User: What surface does this 64-residue minibinder cover on its target, an OsmC/Ohr family protein from candidate-phyla bacteria?

Target: MTKKVEVEWKEDLRFFSKKGEYEIVMNSSKDEEVMKNNFSPMELLLVSLAGCTGMDVISILKKMRQDVKNFKVTVTGERADEHPKIYTRINIHYHFEGSGIEKDKVERAIELSYNKYCSVSAMLKKSSDMSYTYEIKSI

Starting binder: GRREVRRVFRLAANAESDAEYDRLQMELITLMDEADFSKEAMLRVLDEVQRIYEANKAEREANQ

Co-folded model of the target and the binder:
Amino acid sequence: MTKKVEVEWKEDLRFFSKKGEYEIVMNSSKDEEVMKNNFSPMELLLVSLAGCTGMDVISILKKMRQDVKNFKVTVTGERADEHPKIYTRINIHYHFEGSGIEKDKVERAIELSYNKYCSVSAMLKKSSDMSYTYEIKSI
Amino acid sequence: GRREVRRVFRLAANAESDAEYDRLQMELITLMDEADFSKEAMLRVLDEVQRIYEANKAEREANQ
């Protein structure tokens, strides 16, 4: 069960990976204006984490009859000062919007993802202090 | 283990109120976690117990 991705160099520090008709582009630059519109490789790790745990949490909450209307996951990471500047602290923040969303069901879904199902969380926990927070907005 | 998962599944499926169902569903999740169910297996069990509960609830209401 081997998974393979290819990342091709385009120009300067611009790289891309294709899957079907879609592609992921990444870059690295000292120019902050360039980076406003580009993911860095390290940011893609945070995107992957957000997606992985987000998929766990929303699928579990759906089976727990929670009527989530809007859902967003925000991941922030702090990097070490010394090379290779790994993430040393990561927070996962879950934002839920809907009516009748129950705190205990949200917490259980997050705990299942965080402690058991999210492979990206399990990998990143080995090298960083991870935490999570959440908020529920009633509408 | 799996025997306790099946027992609580039946209790949840036959719950007589949404509050009772919710409590039993949470217990069922705990038992599946302890029995090391995969995410896919857990989601299948939750989907199945919910379908049965809703059908039993509808039948109780139709027979009142």

Expert: It covers a mostly helical patch where the target's Ile60, Met64, Leu112 and Tyr117 lie among charged residues, including Asp56, Lys63, Arg65, Lys105, Arg108 and Lys116. The binder meets it with helices 2 and 3 and the loop between them. All structures and outcomes here are computed predictions, with no binding measurements behind them.

User: Does the K39F variant hold on to the target more tightly?

Expert: Seemingly yes; its predicted grip tightens. In binder helix 3, Lys39 forms a salt bridge with the target's Asp56 and rests against Tyr117. Phe39 gives up the charge pair but touches both residues, plus the target's Ser59 and Ile60, so a broad nonpolar ring probably suits this spot better. Elsewhere, binder Met26 reaches target Lys105, and binder Asp47 pairs with target Arg65. This becomes the working design.

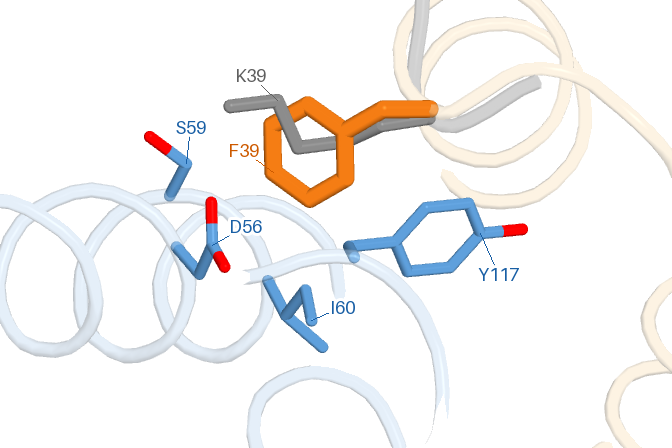
K39F is shown with the old side chain in gray, the new one in orange, and target Asp56, Ser59, Ile60 and Tyr117 in blue. In every panel, a dashed line is a polar contact in that particular model; some don't hold up in repeat predictions, and the text doesn't count them.

User: Would you expect F39Y+L46V to destabilise the complex?

Expert: Yes, a large destabilisation is predicted. Binder Tyr39 hydrogen-bonds to the backbone of target Asp56 but loses Ser59. Further along helix 3, Val46 sits against the target's Lys63 and Met64, which Leu46 only grazes. The new contacts bring no net benefit, and this design alone cannot tell us which edit does the damage.

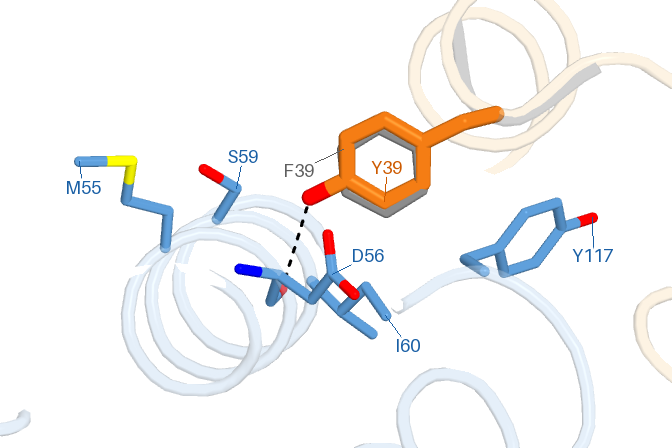
F39Y is shown with target Met55, Asp56, Ser59, Ile60 and Tyr117.

User: Does I29W retain, exceed or fall short of the working design's binding?

Expert: It falls far short in the prediction. Ile29, in binder helix 2, nestles against the target's Met64, Arg108 and Leu112. Tryptophan cannot be placed reliably, so its contacts are unknown, though its double ring may simply be too large for the space.

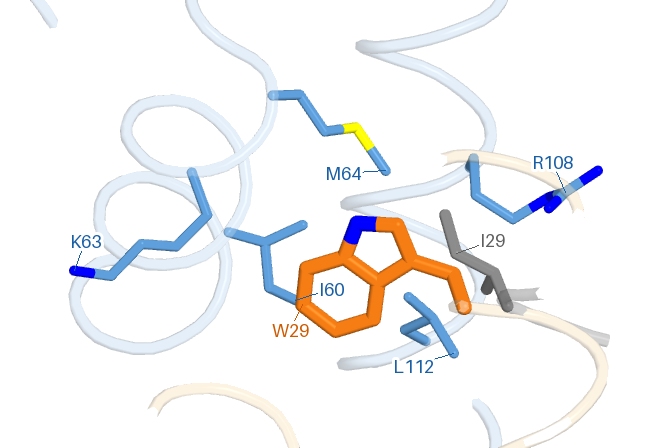
I29W is shown with target Ile60, Lys63, Met64, Arg108 and Leu112.

User: Will Q25Y let the binder engage the target more strongly?

Expert: No, it is predicted to engage much less strongly. Like Gln25 in binder helix 2, Tyr25 lies against target Met64, and it adds a hydrogen bond to the backbone of Lys63. However, binder Met26 loses target Asp104 and Lys105, and binder Ile29 loses Met64. The bulky ring may unseat its neighbours.

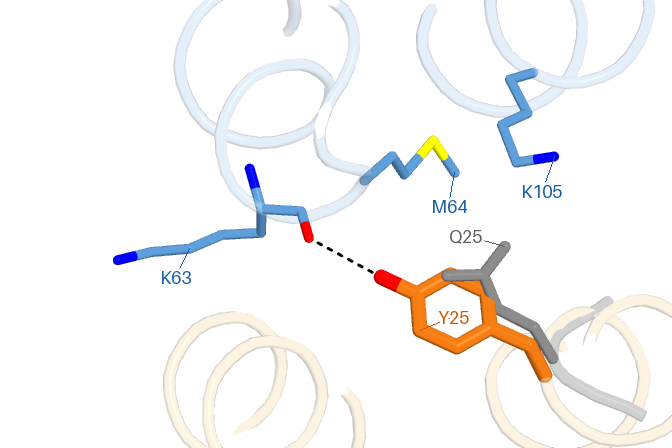
Q25Y is shown with target Lys63, Met64 and Lys105.

User: Rank Y21F+T30N against the working design: which binds more strongly?

Expert: The variant is predicted to be stronger. Both edits are in binder helix 2. Position 21 has no lasting target contact with either ring, and Asn30 hydrogen-bonds to target Arg108 just as Thr30 does. Binder Asp33 gains a salt bridge to Arg108, while binder Met26 slips off target Lys105. The new bridge may explain the gain, but neither edit can be credited alone. Both join K39F in the working design.

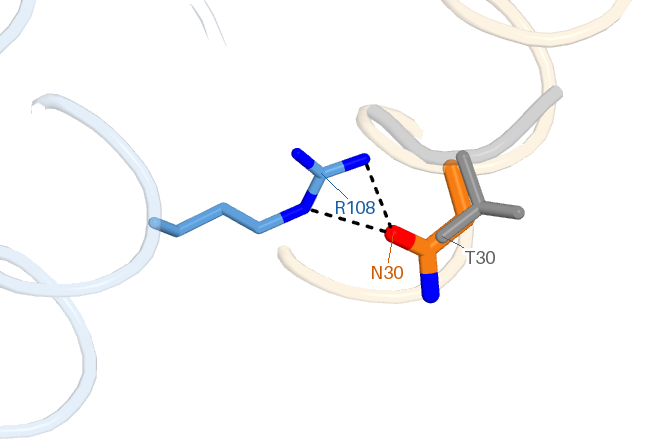
T30N is shown with target Arg108.

User: Does D22E+F37L disrupt association with the target?

Expert: Yes, modelled association weakens. In binder helix 2, Glu22 keeps Asp22's salt bridge to target Lys105 and now leans on that residue, but remains near the target's negative Glu102. In the binder's loop, Leu37 keeps Phe37's backbone hydrogen bond to target Tyr117. These contacts do not explain the loss.

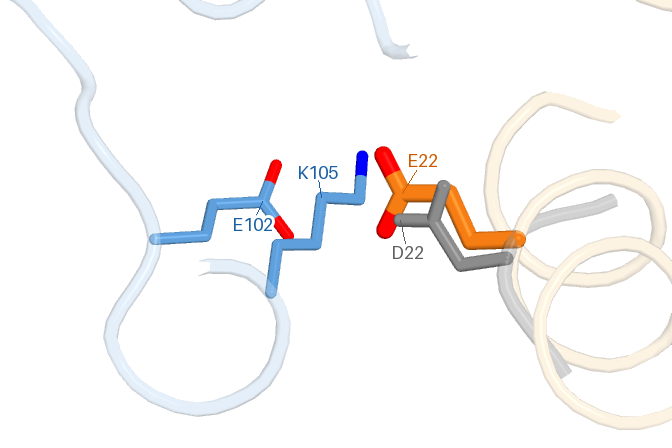
D22E is shown with target Glu102 and Lys105.

User: Does the M42F variant hold on more tightly?

Expert: Seemingly not; its predicted grip stays similar. Met42, in binder helix 3, touches the target's Leu112 and Tyr117, and Phe42 also reaches Ile60. Binder Leu46 settles against target Lys63 and Met64, but binder Ile29 loses Leu112. The ring appears to redistribute the packing without improving it, and the edit is not kept.

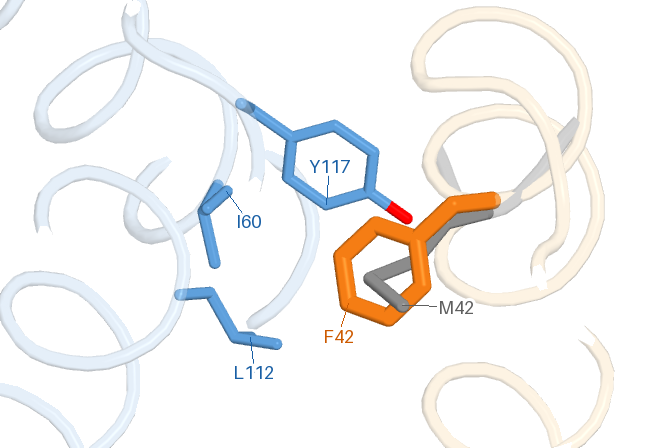
M42F is shown with target Ile60, Leu112 and Tyr117.

User: Would you expect E27R+M42F to destabilise the complex?

Expert: No, predicted stability stays about the same. Binder Phe42 again adds target Ile60, with the same trade at binder Leu46 and Ile29, and binder Met26 also loses target Asp104. Position 27 in binder helix 2 makes no steady target contact with either charge, which may be why the reversal seems to matter little. Neither edit is carried forward.

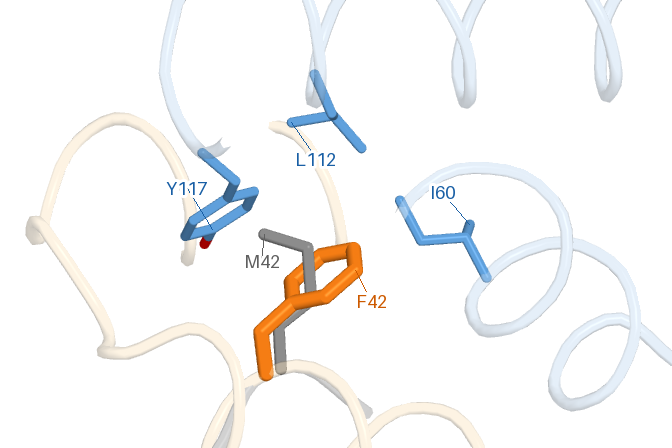
M42F is shown with target Ile60, Leu112 and Tyr117.

User: Determine whether L46Q retains, exceeds or falls short of the working design's binding.

Expert: Its predicted binding falls far short. Binder Leu46 only brushes the target's Ile60, Lys63 and Met64, and Gln46 brushes the last two, while binder Met26 regains target Lys105. Such small changes hardly account for the drop. One possibility is that a polar amide is costly to shield from water beside this nonpolar patch.

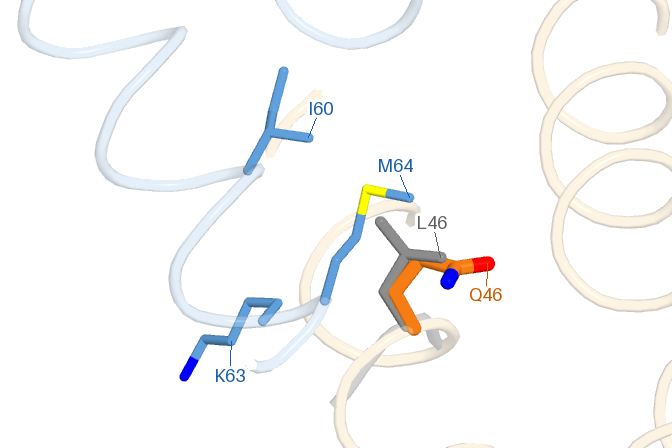
L46Q is shown with target Ile60, Lys63 and Met64.

User: Will N63A let the binder engage more strongly?

Expert: No, it is expected to engage about as strongly. The binder's Asn63 sits at the end of helix 3, and neither it nor alanine keeps contact with the target. Binder Met26 picks up target Lys105 with no evident benefit, and the working design is unchanged.

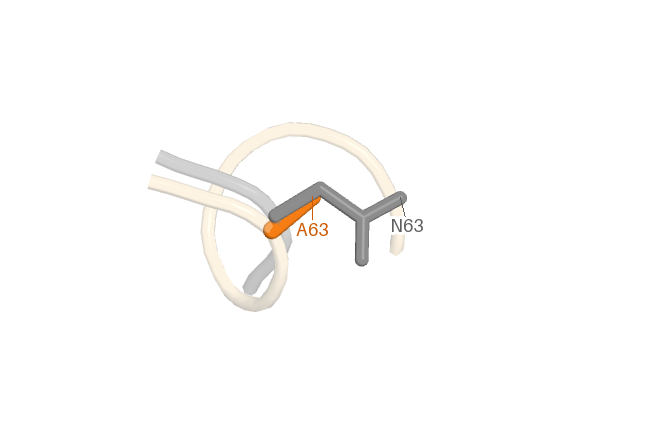
N63A is shown with no target residue close enough to draw.

User: Which binds more strongly, the working design or its variant with F39Y alone?

Expert: The working design, by a wide predicted margin. Binder Tyr39 again keeps the target's Asp56, Ile60 and Tyr117, bonds to the Asp56 backbone and loses Ser59. One added hydroxyl is thus enough for a large loss without L46V. It may displace the ring, or cost more to strip of water than its hydrogen bond repays.

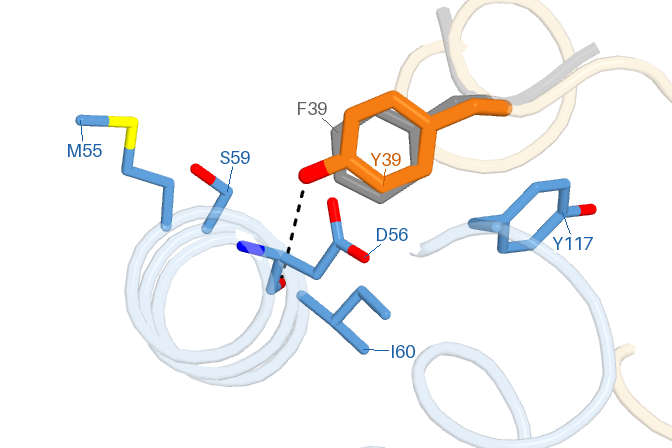
F39Y is shown with target Met55, Asp56, Ser59, Ile60 and Tyr117.

User: Does M42F+N56R disrupt association?

Expert: No, computed association is essentially unaffected. Binder Phe42 adds target Ile60, and once more binder Leu46 gains packing while binder Ile29 loses target Leu112. Position 56 in binder helix 3 has no stable target contact as asparagine or arginine. The exchange again looks even, and neither edit is kept.

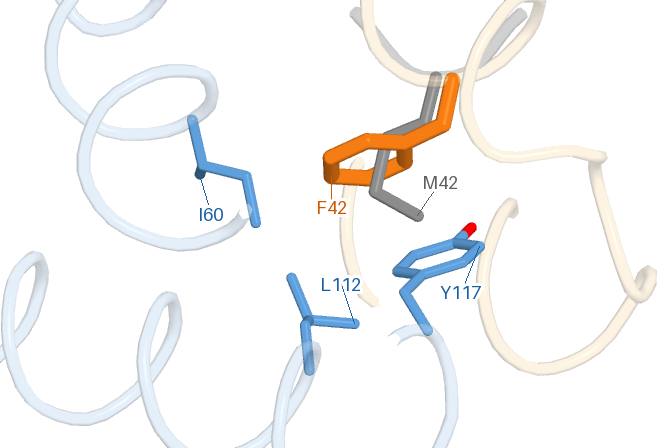
M42F is shown with target Ile60, Leu112 and Tyr117.

User: Does the Q50E+R51K variant hold on more tightly?

Expert: Seemingly not; its predicted grip loosens. In binder helix 3, Glu50 lies against target Arg65 as Gln50 does, forming no salt bridge despite its charge. Lys51 loses the faint contact that binder Arg51 has with Arg65. Contacts along binder helix 2 also shift: Phe21 reaches Arg65, Gln25 trades target Met64 for the Lys63 backbone, Met26 trades target Asp104 for Met64, and Ile29 leaves target Leu112. This rearrangement may be the cost, and either edit could cause it.

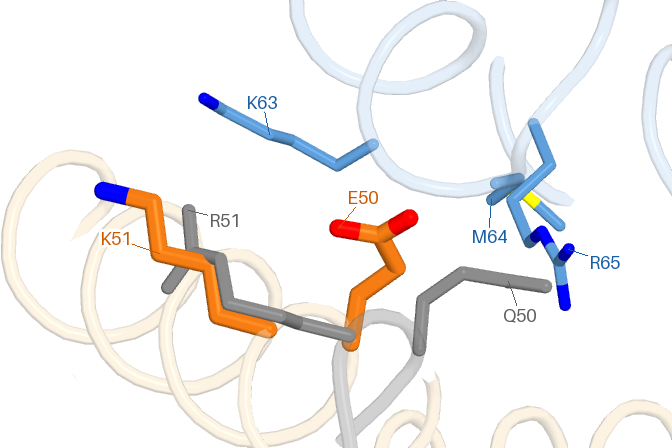
Q50E+R51K is shown with target Lys63, Met64 and Arg65.

User: Would you expect D47A to destabilise the complex?

Expert: Yes, the complex is predicted to be less stable. Asp47, in binder helix 3, rests on target Lys63 and holds Arg65 through a salt bridge and a backbone hydrogen bond. Alanine keeps only the Lys63 contact, so losing the links to Arg65 is the likely reason.

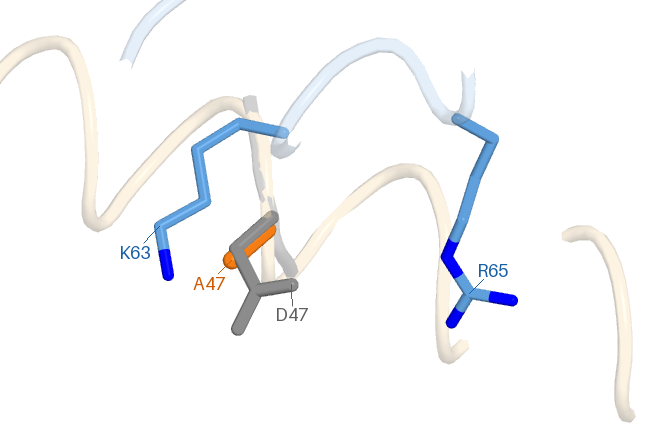
D47A is shown with target Lys63 and Arg65.

User: Does D47W retain, exceed or fall short of the working design's binding?

Expert: It is predicted to fall far short. Like alanine, binder Trp47 touches target Lys63 and forfeits both of aspartate's links to Arg65. The larger drop suggests that bulk adds a penalty beyond the missing charge.

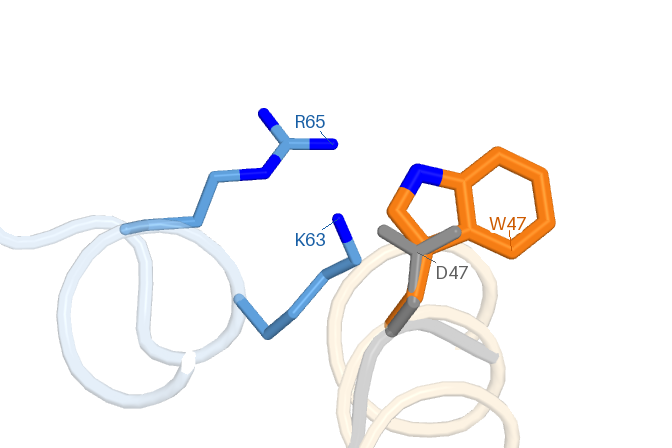
D47W is shown with target Lys63 and Arg65.

User: Will D33N let the binder engage more strongly?

Expert: No, modelled engagement is much weaker. Asp33, in binder helix 2, forms salt bridges with the target's Arg108 and Lys116 and lies against Leu112 and Lys116. Asn33 keeps a backbone hydrogen bond to Lys116 and adds another hydrogen bond to it, but loses the bridges and the packing. Binder Met26 regains target Lys105. Since aspartate and asparagine are nearly the same size, the negative charge is probably what matters.

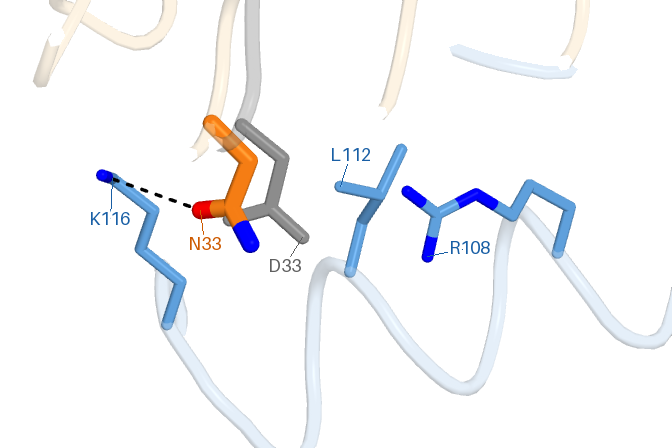
D33N is shown with target Arg108, Leu112 and Lys116.

User: Rank Q50L+N56R against the working design: which binds more strongly?

Expert: Neither; they look equivalent in the prediction. Binder Leu50 keeps glutamine's contact with target Arg65 and adds Lys63, while binder Arg56 finds no steady partner. The binder's Asp18 and Phe21 also reach Arg65, the former with a salt bridge, but its Met26, Ile29 and Phe39 lose target Asp104, Leu112 and Ser59, respectively. Gains and losses seem to cancel, and the edits are not kept.

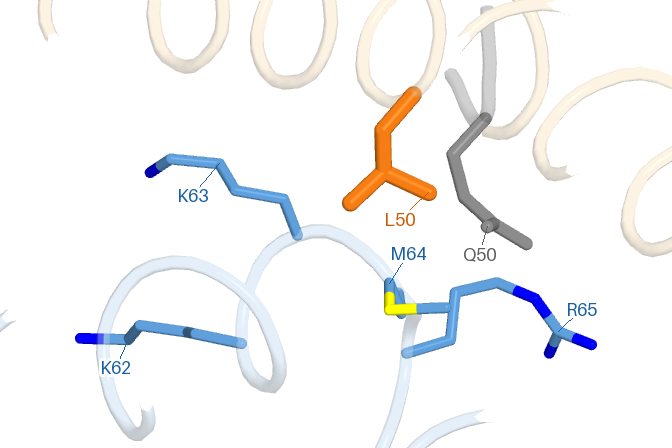
Q50L is shown with target Lys62, Lys63, Met64 and Arg65.

User: Does D33S+D36E disrupt association?

Expert: Yes, predicted association is severely disrupted. Binder Ser33 keeps only the backbone hydrogen bond to target Lys116, losing aspartate's salt bridges and packing. In the binder's loop, Glu36 preserves Asp36's salt bridge to Lys116, and binder Met26 again touches target Lys105. The resemblance to D33N points to the lost charge at position 33, although D36E may contribute.

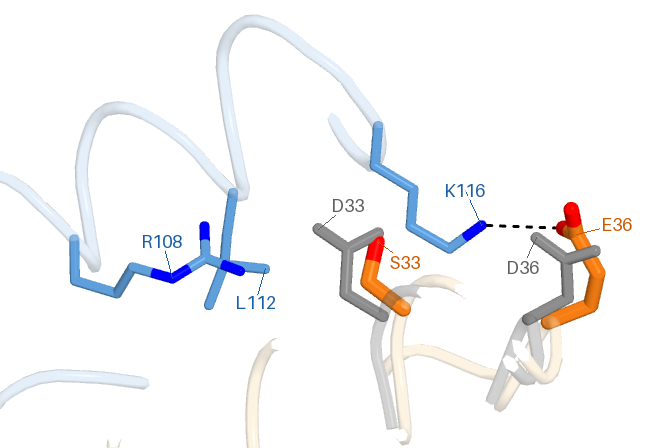
D33S+D36E is shown with target Arg108, Leu112 and Lys116.

User: Which design is best overall?

Expert: The working design with Y21F+T30N+K39F, which is predicted to bind far better than the start and has a confidently modelled interface.

Final binder: GRREVRRVFRLAANAESDAEFDRLQMELINLMDEADFSFEAMLRVLDEVQRIYEANKAEREANQ

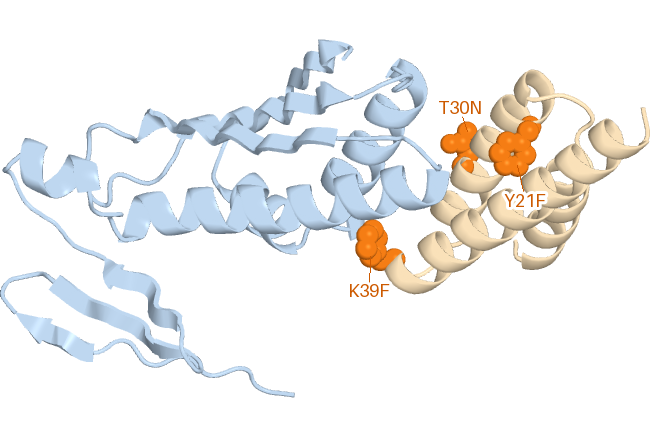
The final complex is shown with the target in pale blue, the binder in pale orange, and the Y21F+T30N+K39F side chains as orange spheres.

User: What does this target want from a binder?

Expert: The predictions favor nonpolar packing flanked by acidic side chains. On the binder, that means phenylalanine at 39 against target Ile60 and Tyr117, isoleucine at 29 against target Met64 and Leu112, and leucine at 46 despite its light contacts. Binder position 42 accepts methionine or phenylalanine.

For the target's basic residues, they favor binder Asp33 facing Arg108 and Lys116, and binder Asp47 facing Arg65. The binder's Asp22, Asp36 and Glu54 add salt bridges whose individual value is untested, and its Phe21 and Asn30 are favored as a pair.

They disfavor removing the binder's charge at 33 or 47, putting tyrosine at 25 or 39, tryptophan at 29 or 47, or glutamine at 46. An extra hydrogen bond or contact is no assurance of better predicted binding, especially when it displaces existing packing.